Side-chain variants of a nanobody against a HEPN domain-containing protein

The target was a HEPN domain-containing protein from Hyphomicrobiales, or possibly one domain of it, with this sequence: MRPHLEKARQSLRSAGLLLQAADFDGAVNRAYYACYDAARAVLETIAHLDTREVKTHAGLIRLFNLKIVKPGLMPLAIGRLIGREEQLRLFADYGDGVQERAEAELAVVQATDFVTACADLIERDGGGMSP

The site was a mostly helical surface bordered by the target's C-terminal tail. The binder, a nanobody, began as: QVQLQESGGGLVQPGGSLRLSCAASGFINGVSGMSWVRQAPGEGREWVSRILFYTGYAYYADSVKGRFTIARDNVKNTLYLLMDSLKSDDTAVYYCARDVLDFPTGEFIDYWGQGTQVTVSS

Predicted structure:
């Protein structure tokens, strides 16, 4: 398993545990970083980029959209999830308790789809994803 | 505990069609991806298709793309694989699998069915 994918899966494990412990900010945080590290894995493996030179979260997401989603290597419905995860994390920082549980659960299920799709794309390198 | 049971396999001629079913029982507190994996005689397991939990997006191995369709029925808790234009190299045991992120434990747990035999032969 690629190091960034291993980190992404570990973050998903942590997100699940944090949901059960009602640490919704923590769950959203881990869900976002799972997507971030999975996106880094895809960019390094599929697009052959050194993501250590990307300075911002927005920069990484833009690069992922340009190199992976726009060329059709990943469907827009899946590729947009990392941007939604970033937005959910921001709203969780300003939200309240009831809204925070629903947003945290959404973040974890969306992140799981994104990380799974990233892992599958890497495993099937050169085959692409298709309906 | 999750239990998976495949059905719908059999003997079919090339160009024929089959529908595989995978009934799931048990409760999941977590996120569960669903997939089909096959194993031909003397070979390793080959991933065939996956349907994602949240988006419901489905995708396929190149070897089956355009011929196979994965579908799910969340009410019946059943996963399907619709196989058209079958070829002799589709002969394999087909397994239903669920990769579960279990929230209470934080573990990734793989559940597998017992498999159903598909034989494509003239």

Numbering is sequential along each chain and follows no antibody scheme. All structures and shifts in binding described here were computed by a model rather than measured.

At the start, the binder's CDR2 gathered around target Asp113, Thr116 and Asp120, the last forming a salt bridge with binder Arg50. CDR1 reached target Val109 and Thr112, while CDR3 covered a patch around target Leu12, Arg13 and Gly16. This design served as the first parent sequence, the running best against which a candidate was compared.

The first candidate, L52V/Y57F/G106P, was predicted to impair binding severely. In the parent sequence, Leu52 lay against target Ile78, Asp113 and Thr116, Tyr57 met target Pro75, Ile78 and Pro131, and Gly106 was peripheral. No reliable complex emerged. Valine may have been too short to fill the leucine's place, or proline may have distorted CDR3.

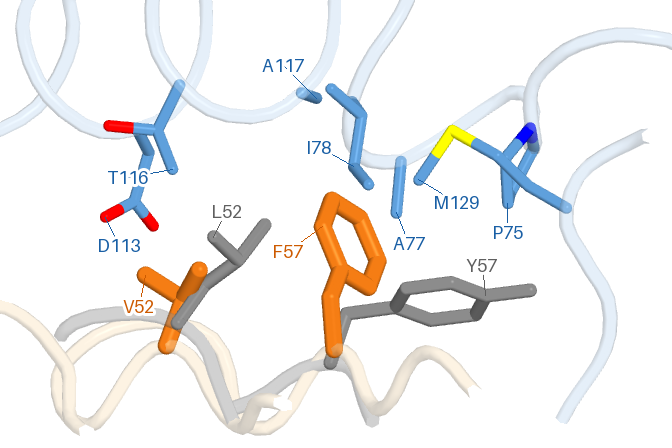
L52V/Y57F overlaid on the parent pose near target Ile78 and Asp113, with old side chains gray, new ones orange and target residues blue. In every panel, a dashed line is a polar contact in that particular model; a bond that most other predictions lack is treated as absent in the text.

D99E/F103Y/T105L ranked far worse than the parent sequence. Binder Phe103 had covered target Gly16, Leu19 and Val108, whereas Thr105 only grazed target Leu17 and Asp99 had no consistent partner. The candidate could not be placed with confidence, and the old contacts did not reveal which change was responsible.

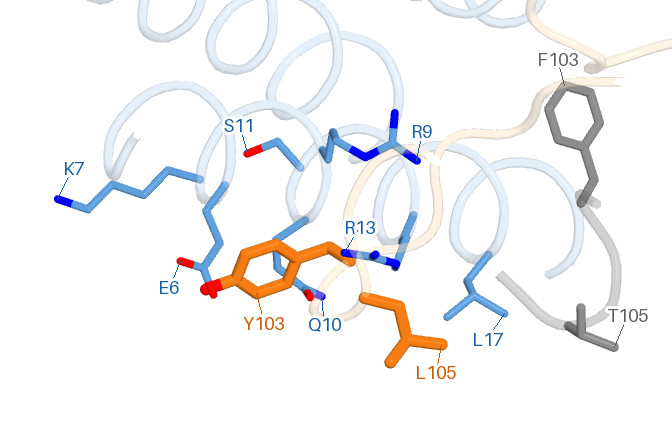
F103Y/T105L superimposed on the parent pose, with target Arg9, Arg13 and Leu17.

F103T/G106F was expected to reduce affinity sharply, and its position on the target was uncertain. A helical glycine such as target Gly16 leaves a shallow hollow suited to a flat ring, which threonine probably could not fill. Phenylalanine at binder position 106 may also have crowded target Arg13 and Leu17, which the glycine had only brushed.

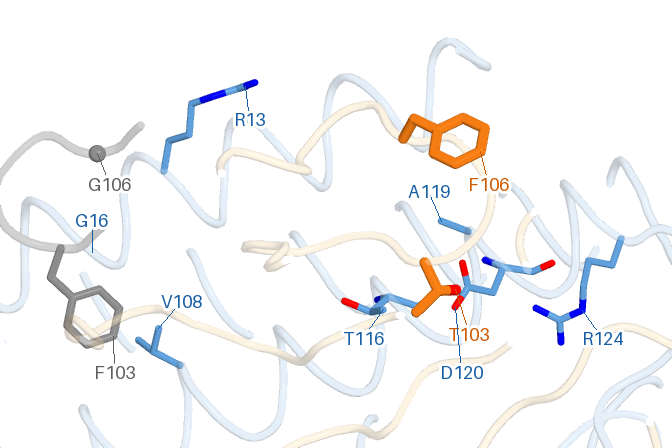
F103T/G106F laid onto the parent pose, with target Arg13, Gly16 and Val108.

V31A/A58D/G106Y was much less likely to bind, by the model, and gave no dependable structure. Alanine shortened binder Val31, which had rested on target Val109 and Thr112, and aspartate introduced charge at a position near target Ser130 and Pro131. Either could have contributed, as could the loss of flexibility at binder Gly106.

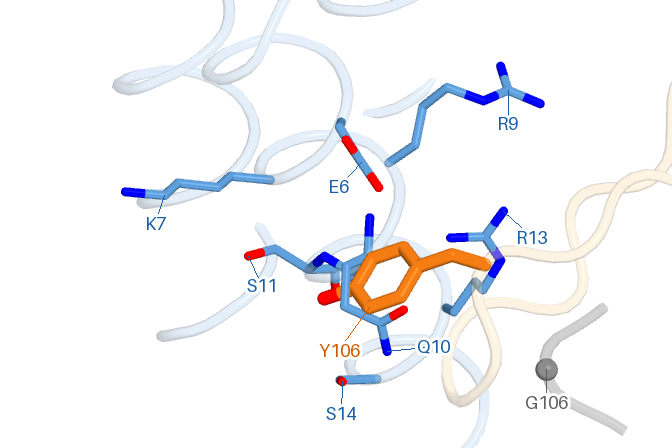
G106Y overlaid on the parent pose, with target Arg9, Gln10 and Arg13.

F53Q/F103Y/P104S was predicted to improve binding and became the parent sequence. Each new residue kept its predecessor's contacts. Binder Gln53 touched target Val109 and made a backbone hydrogen bond to Asp113, binder Tyr103 covered target Gly16, Leu19 and Val108, and binder Ser104 skimmed target Leu17 and Gln20. Elsewhere, binder Asn29 gained a hydrogen bond to target Gln20 and binder Tyr54 settled against target Asp113, although binder Tyr59 lost its hydrogen bond to target Asp120. No single change could be credited, but tyrosine at 103 was evidently acceptable here, suggesting that its earlier poor showing depended on the accompanying changes.

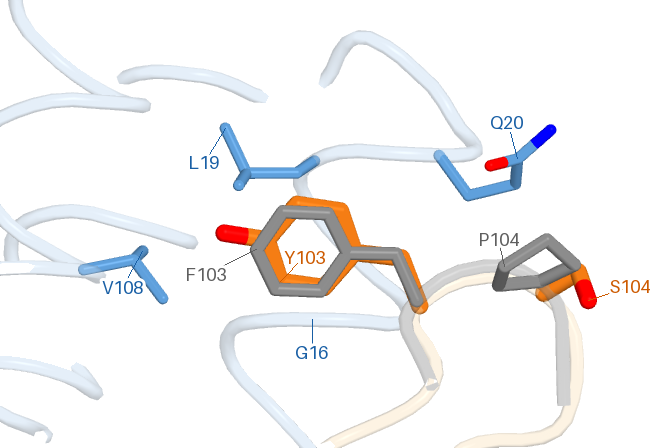
F103Y/P104S beside target Gly16, Leu19, Gln20 and Val108.

G33T/T55R ranked better than this parent sequence, and both changes were carried forward. Binder Thr33 lightly touched target Asp113 and Thr116, where glycine had made no lasting contact. Binder Arg55 gave up the threonine's hydrogen bonds to target Asp113 and found no stable partner. Binder Tyr54 lost its packing with target Leu81 and Val109 and its hydrogen bond to Gln110. However, binder Tyr59 regained its bond to target Asp120 and packed against Ile78 and Met129, which may have outweighed those losses.

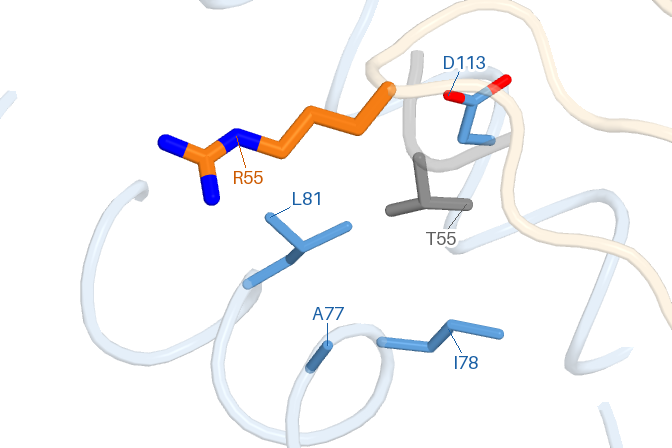
T55R with target Ala77, Ile78, Leu81 and Asp113.

N29F/A58T/T105L was expected to reduce affinity greatly, and no trustworthy pose was obtained. Phenylalanine could not reproduce the side-chain hydrogen bond from binder Asn29 to target Gln20, one plausible cost. Binder Ala58 and Thr105 had made only glancing contacts, but their replacements could not be ruled out as causes.

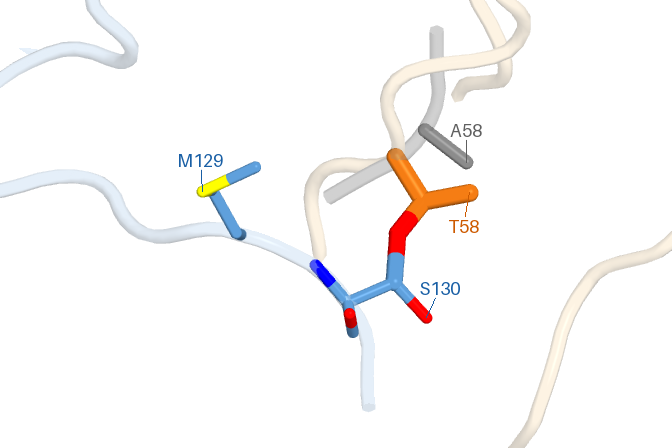
A58T with target Met129 and Ser130.

V31F/Y59K ranked far worse. Binder Phe31 reached the same target residues as valine, Val109 and Thr112. Binder Lys59, however, scarcely reached target Asp120 and Arg124, abandoning the tyrosine's packing and hydrogen bond, and neighbouring Tyr60 left target Pro131. A positive charge near an aspartate thus seemed a poor substitute for a ring that offered both a nonpolar face and a hydroxyl.

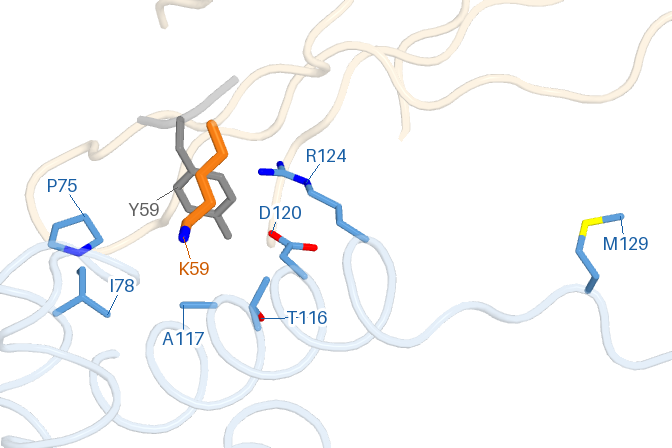
Y59K among target Ile78, Asp120, Arg124 and Met129.

By the model, T33Y/Y103N was far less likely to bind. It had no well-defined binding mode. The small, polar asparagine probably left target Gly16, Leu19 and Val108 poorly covered, while tyrosine may have been too large for the space between binder position 33 and target Asp113 and Thr116.

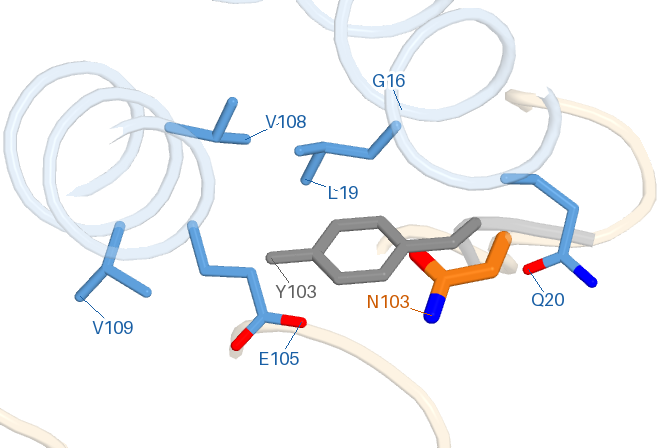
Y103N superimposed on the parent pose, with target Gly16, Leu19 and Val108.

Y54T/D99Y ranked about the same as the parent sequence, which was retained. Binder Tyr54 had leaned on target Leu106 and Gln110. Threonine instead met target Ile78 and Leu81, kept the backbone hydrogen bond to Asp113 and also bonded to it through its side chain. Binder Tyr99 lost the aspartate's faint contact with target Arg9, and packing lapsed between binder Arg50 and target Asp120 and between binder Tyr59 and target Ile78. Gains and losses may have cancelled.

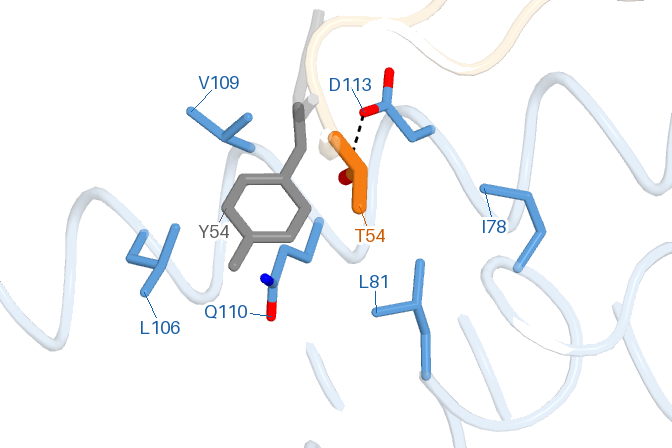
Y54T with target Ile78, Leu81, Leu106, Gln110 and Asp113.

R50Y/Y59K/Y103V was predicted to impair binding heavily, with no credible complex. It replaced the binder's salt-bridge and hydrogen-bond partners for target Asp120, together with the ring over target Gly16. Separate parts of the interface were therefore probably weakened at once.

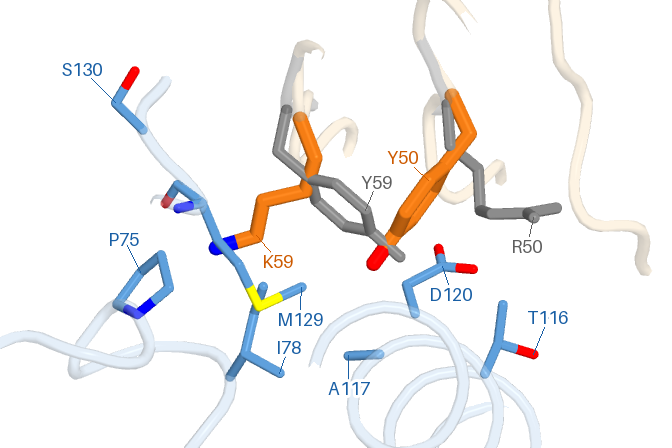
R50Y/Y59K laid onto the parent pose, with target Ile78, Thr116 and Asp120.

For V31Y/F108V, a large reduction in affinity was expected. The binder shifted, and its Tyr31 packed against and hydrogen-bonded to target Asp113 instead of resting on Val109 and Thr112. Binder Val108 kept none of the phenylalanine's contacts with target Arg9, Leu12 and Arg13. Packing was also lost at target Asp120, Met129 and Pro131, so the new hydrogen bond apparently offered too little compensation.

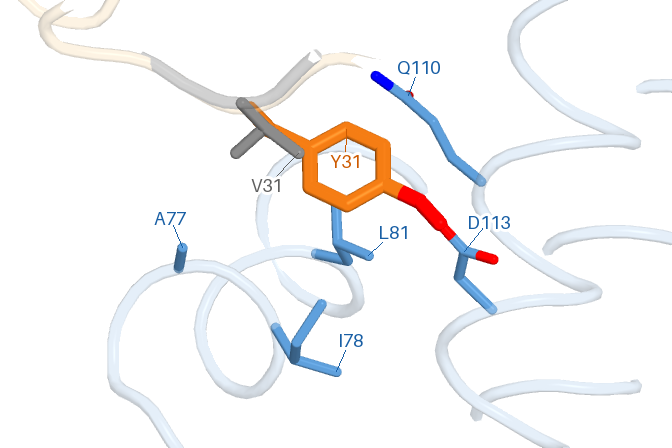
V31Y near target Gln110 and Asp113, with the old binder laid onto the new pose.

L52P/Y54R ranked much worse and could not be positioned reliably. Proline removed the leucine that lay on target Ile78, Asp113 and Thr116, and may have bent the adjacent binder backbone that bonded to Asp113. Arginine also placed a charge where the binder's tyrosine had met target Leu106.

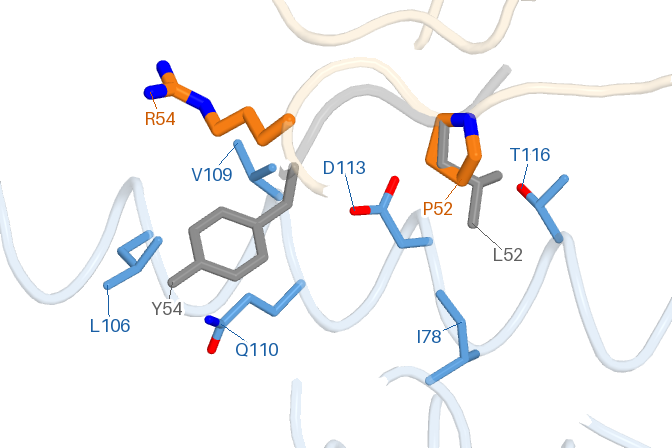
L52P/Y54R with target Ile78, Leu106, Asp113 and Thr116.

V31W/L101W was predicted to impair binding strongly. Binder Trp31 kept the valine's partners, reached target Thr116 and hydrogen-bonded to Asp113. Binder Trp101 retained target Leu12 and exchanged Arg13 for Gly16, Val108 and Thr112. Meanwhile, binder Asn29 lost its bond to target Gln20, and binder Arg50 and Leu52 lost packing with target Asp120 and Thr116, respectively. The bulky rings may have gained their contacts by displacing better-fitting residues.

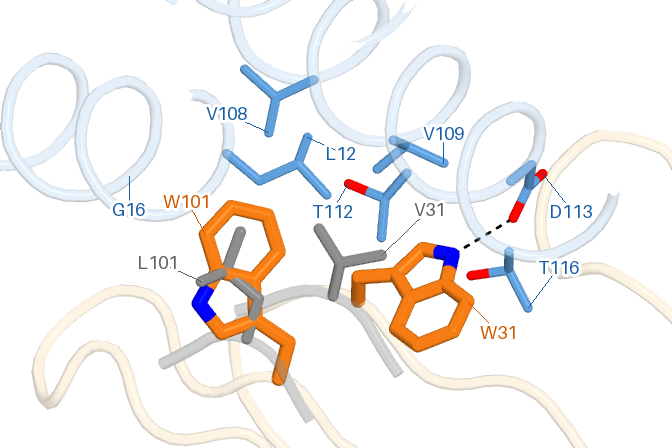
V31W/L101W with target Leu12, Gly16, Thr112 and Asp113.

A58V/T105M/F108N was, by the model, much less likely to bind. Binder Val58 and Met105 made no sustained contact, Asn108 only grazed target Arg9, and binder Tyr59 and Tyr60 left the target's tail. Loss of binder Phe108 was a likely cause, since a ring can cover target Leu12 and the nonpolar stems of Arg9 and Arg13 as a short amide cannot.

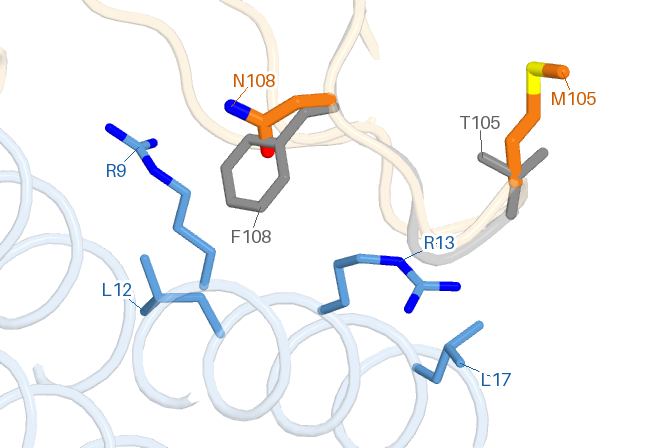
T105M/F108N with target Arg9, Leu12, Arg13 and Leu17.

R50N/S104H/F108D was expected to reduce affinity steeply, and the complex was poorly defined. Asparagine could not form the salt bridge to target Asp120, and binder Ser104 had been marginal. Aspartate at binder position 108 might seem to complement the target's arginines, but it sacrificed the ring that had packed there.

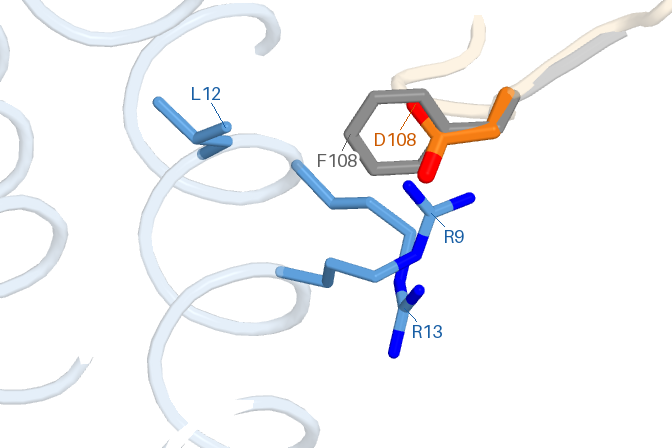
F108D overlaid on the parent pose, with target Arg9, Leu12 and Arg13.

Y54A/Y57R ranked far worse and yielded no convincing pose. The binder's Tyr54 had contacted target Leu106 and Gln110, and its Tyr57 target Ala77 and Ile78. Alanine lacked the hydroxyl that may have compensated for the missing ring in the Thr54 candidate, and arginine may have suited the nonpolar patch poorly.

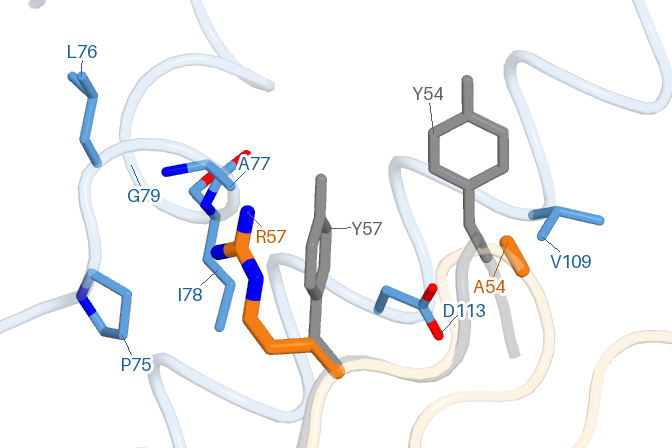
Y54A/Y57R laid onto the parent pose, with target Ala77, Ile78 and Asp113.

R50K/Y54F/F108S was predicted to impair binding severely, leaving the binder's placement unresolved. Lysine preserved a charge and phenylalanine a ring, so the likeliest cause was serine's inability to cover target Arg9, Leu12 and Arg13. The conservative changes might nevertheless have contributed.

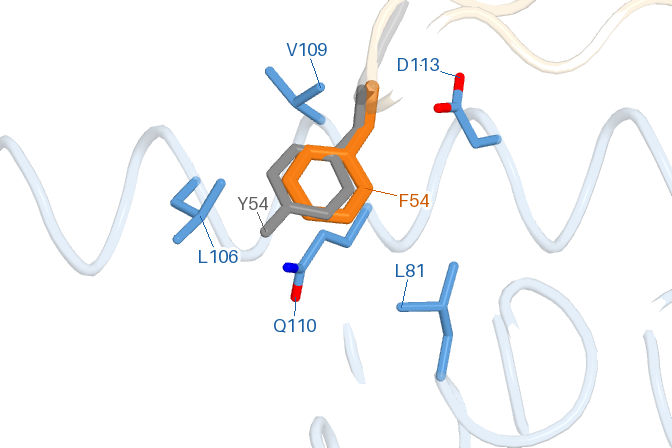
Y54F with target Leu106, Val109, Gln110 and Asp113.

The best design overall carried G33T/F53Q/T55R/F103Y/P104S and ranked far better than the start in predicted binding. Its sequence was: QVQLQESGGGLVQPGGSLRLSCAASGFINGVSTMSWVRQAPGEGREWVSRILQYRGYAYYADSVKGRFTIARDNVKNTLYLLMDSLKSDDTAVYYCARDVLDYSTGEFIDYWGQGTQVTVSS

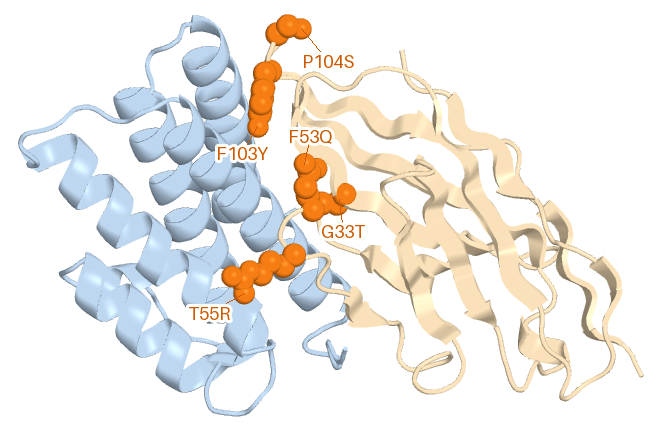
The whole final complex, with the target pale blue, the binder pale orange and side chains that differ from the start as orange spheres.

In this confidently modelled complex, polar contacts to the target's aspartates were flanked by nonpolar packing. Because changes always came in groups, preferences at single positions remain inferences. In CDR2, the predictions favored Arg50 and Tyr59 against target Asp120, Leu52 and Tyr57 around target Ile78, and a backbone at positions 53 and 54 able to hydrogen-bond to target Asp113. In CDR3, they favored Leu101 and the large hydrophobic Phe108 over target Leu12 and Arg13, with an aromatic ring at binder position 103 over target Gly16. In CDR1, they favored a compact Val31 and a polar Asn29 facing target Gln20.

The predictions allowed latitude at binder positions 53, 55 and 104, and accepted threonine at 54. They disfavored candidates that put bulky rings at 31, replaced Gly106, disturbed the partners of target Asp120, or exchanged the binder's rings at 103 and 108 for small side chains.